# Recognizing an acidic surface on an Mga helix-turn-helix protein

The target, an Mga helix-turn-helix domain-containing protein, presents acidic side chains beside hydrophobic patches. A binder must negotiate both, although charged groups give up favorable contact with water when buried. Here the candidate is a 72-residue helical minibinder. All structures and binding outcomes below come from computation, not measurement.

Target sequence: MKHQKLEGYRMEKKSLLLKFLGKSPQLRIIDFLLDNKLLDFSKKELIEELGMSKTTFYRVWRELEELGIVKVSRKFGKTKLYKLNEENDLVKNLIELEKLLISVVAGKIEERKLMVLK

Starting binder: MIEELKYMVENTTDYDGAKAILRRHMSETRQEILALGPDADAAPRKAALETLRQLKRLLFRAFVREAIAANQ

Here is the predicted structure of the unmutated complex.
């Protein structure tokens, strides 16, 4: 029961950043862009994919732009497409934190499955 | 295509081969998404994004199956 619930929770969420650091609007945007770092998105797309109110999204987006966390990747017609700025030190450190969280959680999953199989 | 890949992931013992196949499909899907852009009819781009999410879940499942096998 508990193991099935935990496994389903992880498959549904897939994000350790949000699980461990919380689901702030800032982190929700950052996590989506990290999960899709080879792609770029319009602001309208991000609002739709995240289900975030326009008011919250634009307030938070201004903060992310000011910190240099997001950048224009390209223009598709008149629409600007955005991605994470991987050259930004804050972004680099978030990527490293995510890698560390994955490593820690992978170790705990392996330990639990070994105990279950015994 | 997704159903065939799901069957493969649940039944293979060639975990590296399965991951390679999934990563190839993910790369192709990403290229489709990039070419479509968001200004056109959004339905094809949204469908491709959903396909990519499903492929990611299958890749994760392949890693889980590999981990389970390694403990036997």
């Amino acid at each position: 029961m508990k193991h099935q619930k935990l496994e389903g929770y992880r498959m549904e969420k897939k994000s350790l950043l949000l699980k461990f650091l919380g689901k702030s609007p800032q982190l929700r945007i950052i996590d989506f862009l990290l999960d899709n770092k080879l792609l770029d998105f319009s602001k309208k797309e991000l609002i739709e994919e995240l289900g975030m109110s326009k008011t919250t999204f634009y307030r938070v987006w201004r903060e992310l732009e000011e910190l240099g966390i997001v950048k224009v990747s390209r223009k598709f017609g008149k629409t600007k497409l955005y991605k994470l700025n991987e050259e930004n030190d804050l972004v680099k450190n978030l990527i490293e934190l995510e890698k560390l969280l994955i490593s820690v959680v992978a170790g705990k999953i392996e330990e639990r499955k070994l105990m279950v199989l015994k | 295509m997704i159903e065939e890949l799901k069957y493969m992931v649940e039944n293979t013992t060639d975990y590296d081969g399965a991951k390679a196949i999934l990563r190839r499909h993910m790369s192709e899907t990403r290229q489709e998404i990039l070419a479509l852009g968001p200004d056109a009819d959004a339905a094809p781009r949204k469908a491709a994004l959903e396909t990519l999410r499903q492929l990611k879940r299958l890749l994760f499942r392949a890693f889980v199956r590999e981990a389970i096998a390694a403990n036997q």

Each round alters the working design, the best so far, and only predicted improvements are carried forward.

## Round 1: Asp39Gly, Phe60Arg, Val64Glu

The binder's loop residue Asp39 grazes target Phe76, while Phe60 and Val64, on its third helix, make no steady contact. Modeling suggests that the substituted binder gains affinity, and it becomes the working design.

Arg60 packs against target Met11, and binder Phe63 reaches target Glu12, although binder Leu49 leaves target Phe41. Gly39 and Glu64 make no lasting contact, so Arg60 is the likeliest contributor.

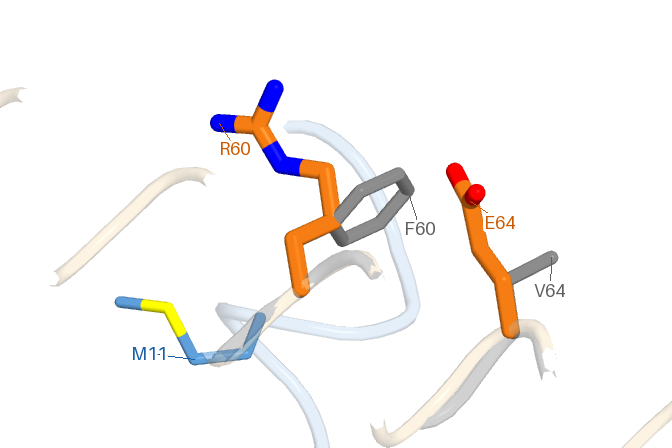
Phe60Arg and Val64Glu with target Met11; close-ups show old side chains in gray, new ones in orange and target residues in blue. Dashes in these pictures mark polar contacts in a single prediction; a bond that most other predictions lack is treated as absent in the text.

## Round 2: Arg30Leu, Arg45Lys, Leu52Lys

Arg30, on the binder's second helix, rests on target Leu38 and Leu39. On the third, Arg45 bonds to target Glu45 and the Asp40 backbone, and Leu52 brushes target Asn36 and Leu39. Predicted binding worsens greatly.

Both lysines find polar partners, but Leu30 misses target Leu38, the pose shifts, and binder Leu34 loses its backbone hydrogen bond to target Arg74. The new bonds apparently cannot offset the disruption.

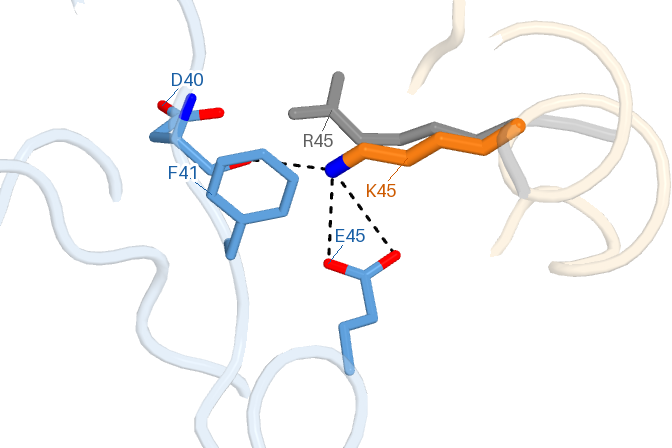
Arg45Lys with target Asp40, Phe41 and Glu45.

## Round 3: Pro38Asp, Phe63Leu

The binder's loop residue Pro38 lies against target Phe76 and Leu81, and Phe63 covers target Gly8, Met11 and Glu12. The modeled hold loosens.

Asp38 only skims target Phe76 and Thr79, and Leu63 keeps just Met11. A carboxylate probably suits the hydrophobic patch poorly, though either substitution could be responsible.

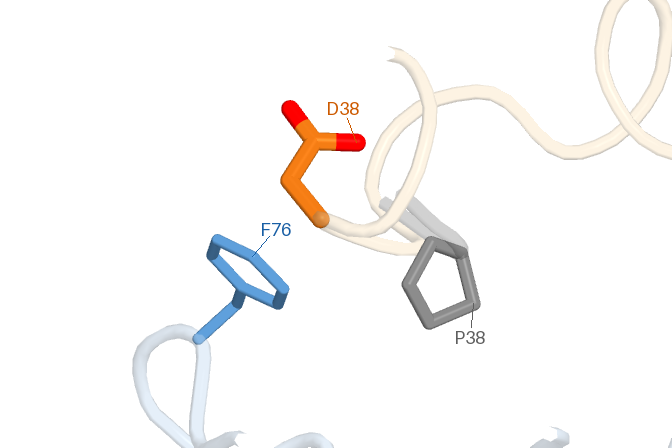
Pro38Asp with target Phe76.

## Round 4: Lys46His, Arg60His

Binder Lys46 lightly touches target Glu48, and Arg60 packs against target Met11. Against the working design, predicted affinity falls sharply.

No reliable pose emerges. Histidine is shorter and mostly uncharged, so weaker attraction to the acidic surface is plausible.

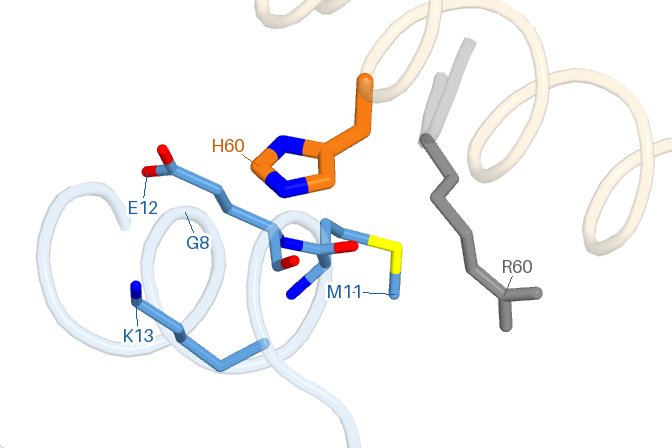
Arg60His, overlaid on the earlier pose, with target Gly8, Met11, Glu12 and Lys13.

## Round 5: Leu49Ser, Arg53Asp

On the binder's third helix, Leu49 grazes target Leu39, Phe41, Glu45 and Glu49, while Arg53 forms a salt bridge with that last glutamate. The computed interaction loses much of its strength.

Again the placement is uncertain. Asp53 would presumably repel the glutamate that arginine attracts, although serine may share the blame.

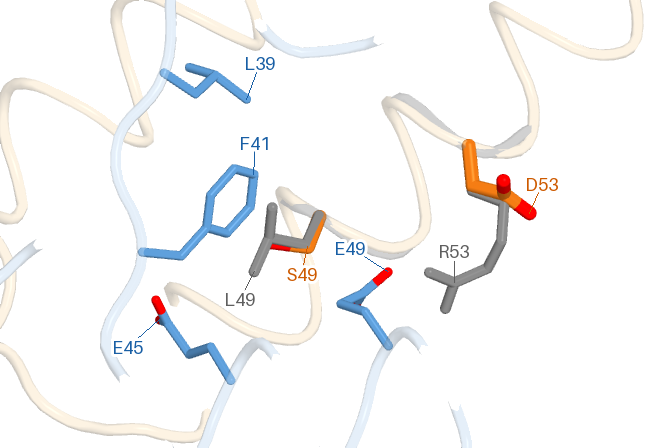
Arg53Asp and Leu49Ser, overlaid on the earlier pose, with target Leu39, Phe41, Glu45 and Glu49.

## Round 6: Phe63Leu, Asn71Trp

Binder Phe63 covers target Gly8, Met11 and Glu12, while Asn71, near the binder's end, has no steady partner. The predicted verdict is neutral.

Leu63 touches only Gly8, and Trp71 packs against target Lys113 and Val116. Either tryptophan compensates, or leucine costs little and round 3 mainly reflects Pro38Asp.

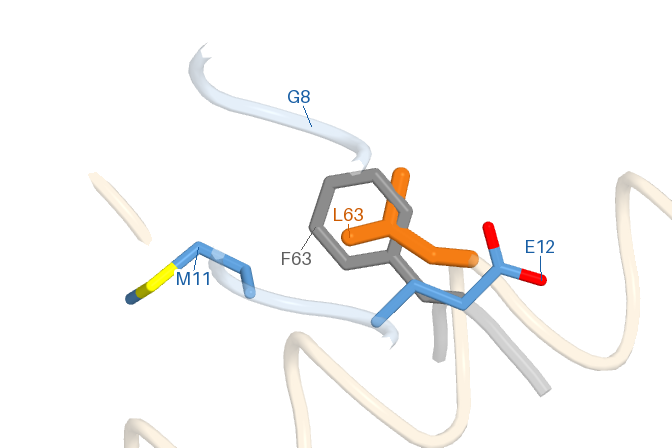
Phe63Leu with target Gly8, Met11 and Glu12.

## Round 7: Leu49Arg, Ala67Arg

Binder Leu49 barely reaches the surface around target Phe41, and Ala67, farther along the helix, brushes target Glu12. Modeling suggests a gain in affinity, and both substitutions are kept.

Arg49 packs against target Phe41 and forms salt bridges with target Glu45, Glu48 and Glu49. Arg67 pairs with target Glu12. Arginine likely fits because its hydrocarbon stem can pack while its charged tip reaches carboxylates.

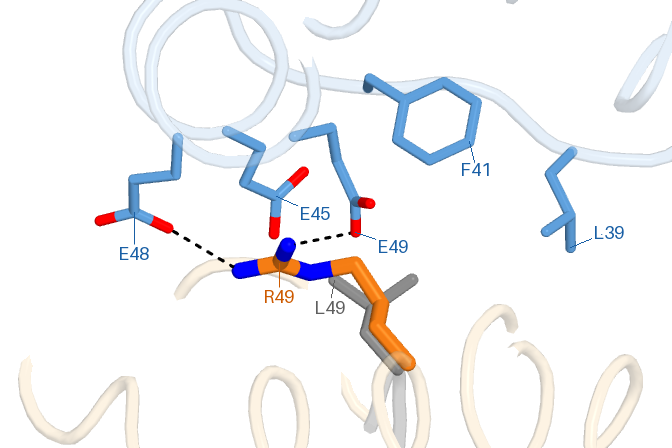
Leu49Arg with target Leu39, Phe41, Glu45, Glu48 and Glu49.

## Round 8: Arg30Lys, Arg60Ile, Glu64Leu

Binder Arg30 rests on target Leu38 and Leu39, Arg60 on target Met11 and Glu12, and Glu64 now on Glu12 too. Predicted binding is much worse.

Lys30 keeps only Leu39, Ile60 only Met11, and Leu64 scarcely meets Glu12. Thinner packing in two regions may explain the loss.

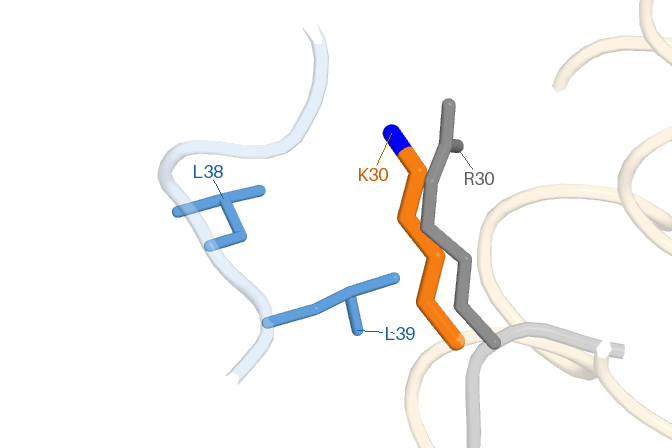
Arg30Lys with target Leu38 and Leu39.

## Round 9: Gly37Pro, Glu50Lys

The binder's loop residue Gly37 grazes target Phe76, and its helical Glu50 has no steady partner. The modeled hold tightens, giving a new working design.

Pro37 packs against Phe76 and may stiffen the loop. Lys50 makes no lasting contact, but its charge reversal could help near an acidic surface. Binder Phe63 also gains target Glu7, and binder Glu64 a backbone hydrogen bond with target Glu12.

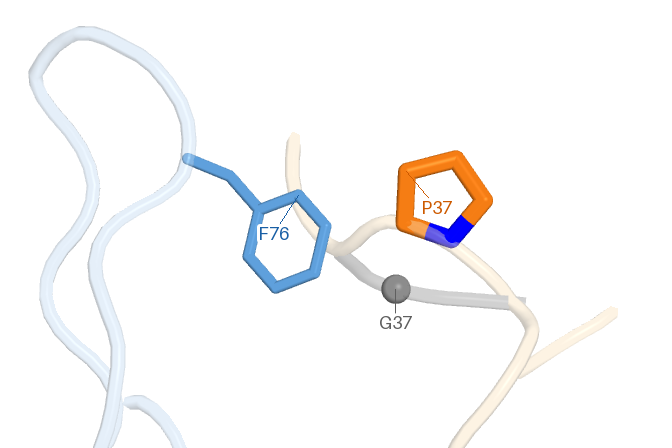
Gly37Pro with target Phe76.

## Round 10: Arg49Leu, Arg60Phe

Binder Arg49 engages target Glu45, Glu48 and Glu49, while Arg60 lies on target Met11 and Glu12. Restoring the starting residues lowers predicted affinity.

Phe60 keeps both contacts, but Leu49 forms no salt bridges and hardly packs, suggesting that charge matters here.

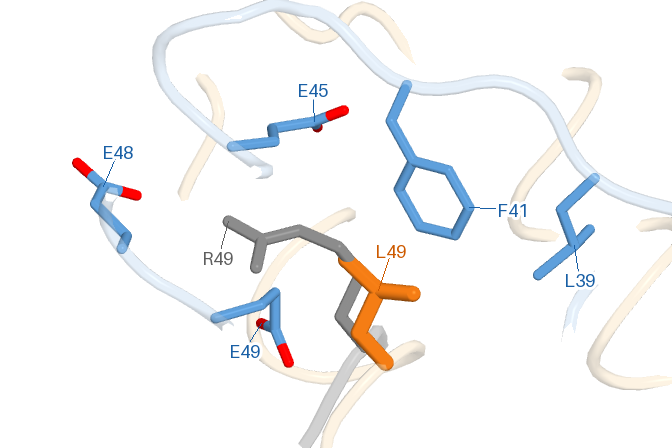
Arg49Leu with target Leu39, Phe41, Glu45, Glu48 and Glu49.

## Round 11: Arg30Ile, Pro38Gln, Arg67Tyr

Binder Arg30 contacts target Leu38 and Leu39, Pro38 contacts target Phe76, Thr79 and Leu81, and Arg67 pairs with target Glu12. The computed interaction weakens greatly.

Ile30 retains both leucines, Gln38 loses Thr79, and Tyr67 packs without a salt bridge. Lost charge and loop rigidity may contribute more than these modest contact changes imply.

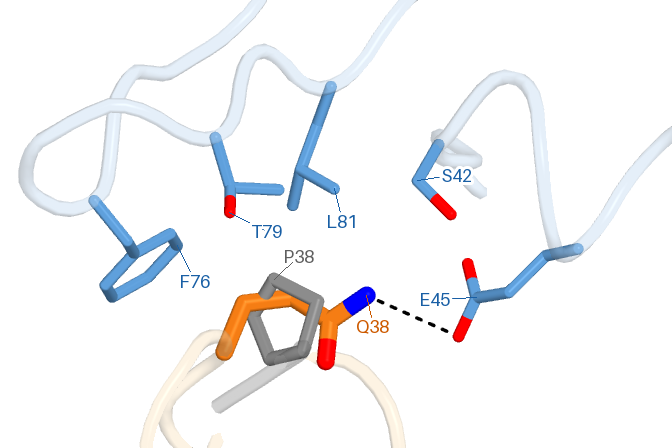
Pro38Gln with target Ser42, Glu45, Phe76, Thr79 and Leu81.

## Round 12: Glu64Asp, Asn71Ser

Binder Glu64 has its backbone hydrogen bond with target Glu12, and Asn71 now hydrogen-bonds to target Lys113. The prediction is essentially unchanged.

Both shorter residues lose their partners, so these contacts appear dispensable.

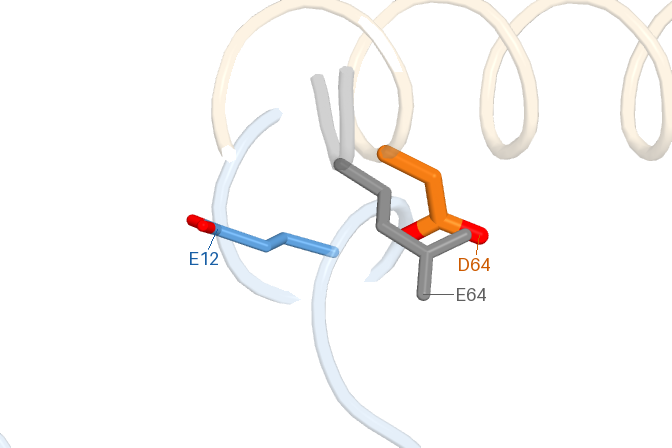
Glu64Asp with target Glu12.

## Round 13: Arg49Leu, Arg60His

Binder Arg49 bridges target Glu45, Glu48 and Glu49, and Arg60 packs against target Met11 and Glu12. Modeling suggests a loss of affinity.

Leu49 packs against target Phe41, and His60 hydrogen-bonds to the Met11 backbone. Neither seems to repay the missing salt bridges.

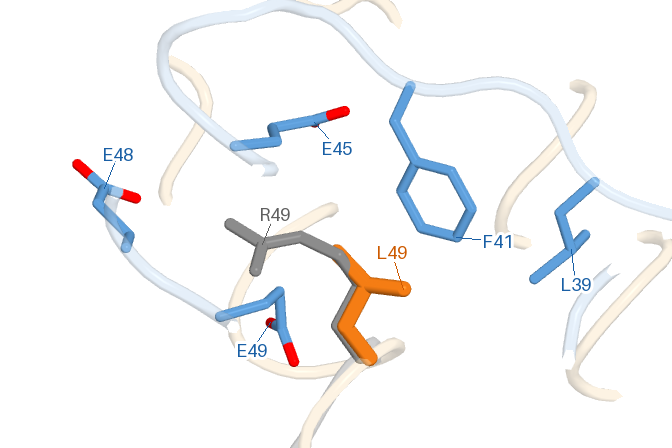
Arg49Leu with target Leu39, Phe41, Glu45, Glu48 and Glu49.

## Round 14: Arg60Phe, Phe63Met

Binder Arg60 and Phe63 together cover target Glu7, Gly8, Met11 and Glu12. Predicted binding worsens.

Phe60 now lacks steady contact, and Met63 only brushes Gly8. Since Phe60 does pack in round 10, its fit may depend on neighboring residues.

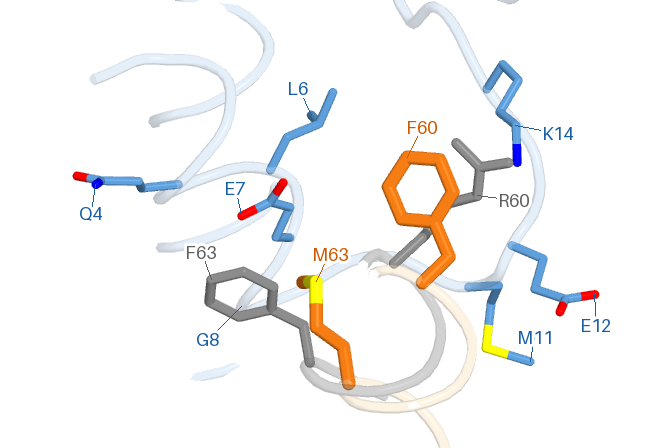
Phe63Met and Arg60Phe with target Glu7, Gly8, Met11 and Glu12.

## Round 15: Arg23Lys, Arg49Tyr

Arg23, on the binder's second helix, pairs with target Glu7, and Arg49 with target Glu45, Glu48 and Glu49. The modeled hold slackens.

Lys23 preserves its salt bridge. Tyr49 packs broadly, including against target Phe32 and Phe41, and hydrogen-bonds to target Asn36. Added packing apparently cannot replace the charge.

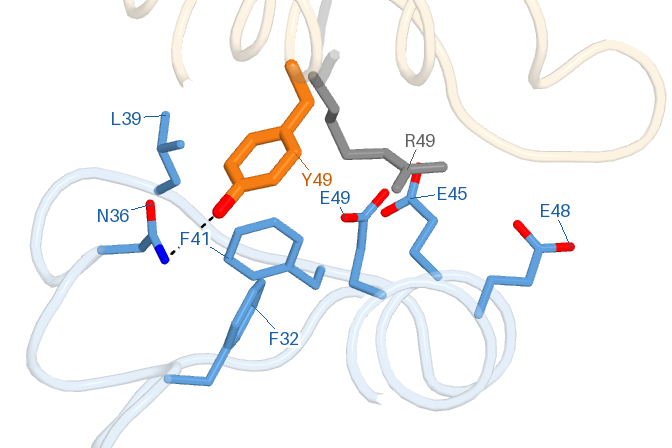
Arg49Tyr with target Phe32, Asn36, Phe41, Glu45, Glu48 and Glu49.

## Round 16: Glu64Thr, Asn71Asp

Binder Glu64 contacts target Glu12, and Asn71 contacts target Lys113. Predicted affinity stays near that of the working design.

Thr64 hydrogen-bonds to Glu12, while Asp71 barely reaches Lys113. Both positions again look tolerant.

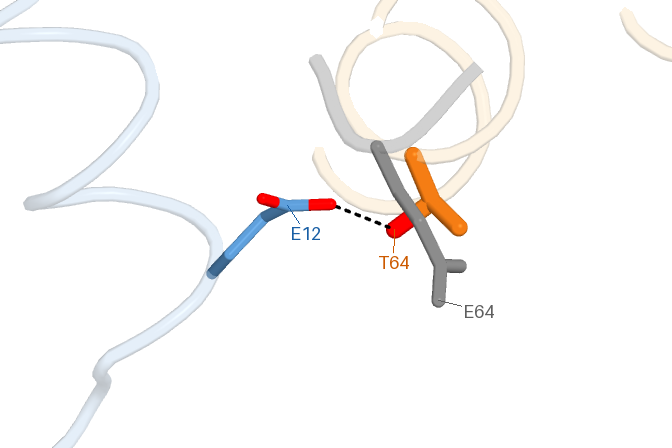
Glu64Thr with target Glu12.

## Round 17: Arg30Tyr, Leu34Glu, Phe63Glu

Binder Arg30 rests on target Leu38 and Leu39, Leu34 on target Leu39, and Phe63 on target Glu7, Gly8 and Met11. The computed interaction becomes far weaker.

Tyr30 keeps both leucines, but Glu34 loses its packing, Glu63 disengages, and the pose shifts. The new carboxylates probably clash with a surface that is both hydrophobic and acidic.

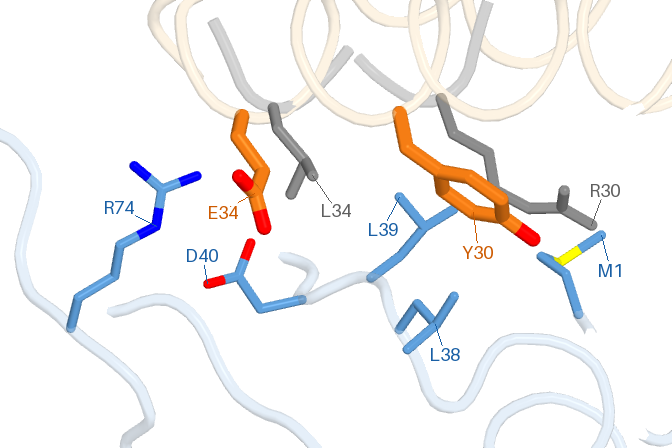
Leu34Glu and Arg30Tyr with target Leu38, Leu39, Asp40 and Arg74.

## What the target asks of a binder

The best design comes from round 9 and carries Gly37Pro, Asp39Gly, Leu49Arg, Glu50Lys, Phe60Arg, Val64Glu and Ala67Arg. It is predicted to bind far better than the starting binder, with a confidently modeled interface.

Final binder: MIEELKYMVENTTDYDGAKAILRRHMSETRQEILALPPGADAAPRKAARKTLRQLKRLLRRAFERERIAANQ

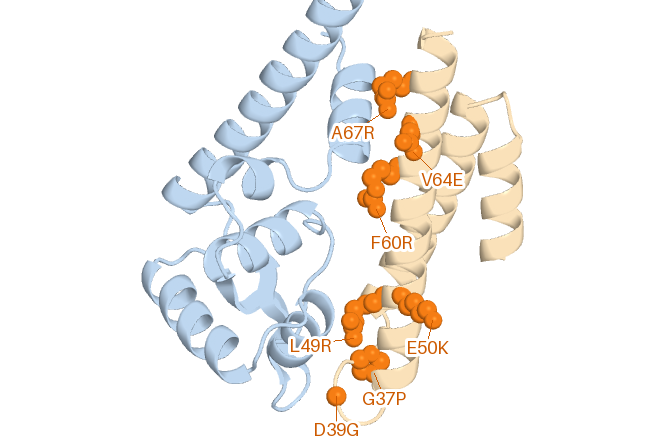
The final complex, with the target in pale blue, the binder in pale orange and substituted side chains as orange spheres.

The predictions favor long, positive side chains facing the target's acids. Binder Arg49 serves the Glu45, Glu48 and Glu49 cluster, flanked by binder Arg45 and Arg53. Binder Arg23, Lys56 and Arg67 pair with target Glu7, Asp35 and Glu12, respectively.

They also favor close packing: binder Pro37 and Pro38 on target Phe76, Ile33 and Leu34 on target Leu39, and Leu59, Arg60 and Phe63 around target Met11. Every variant replacing binder Arg30 fares far worse, even when its packing survives, so contacts alone do not explain that preference. Binder positions 64 and 71 appear permissive.

Because substitutions always come in groups, each assignment remains an inference. The predictions argue against acids at binder positions 34, 38, 53 and 63, and against trading the interface arginines for neutral side chains.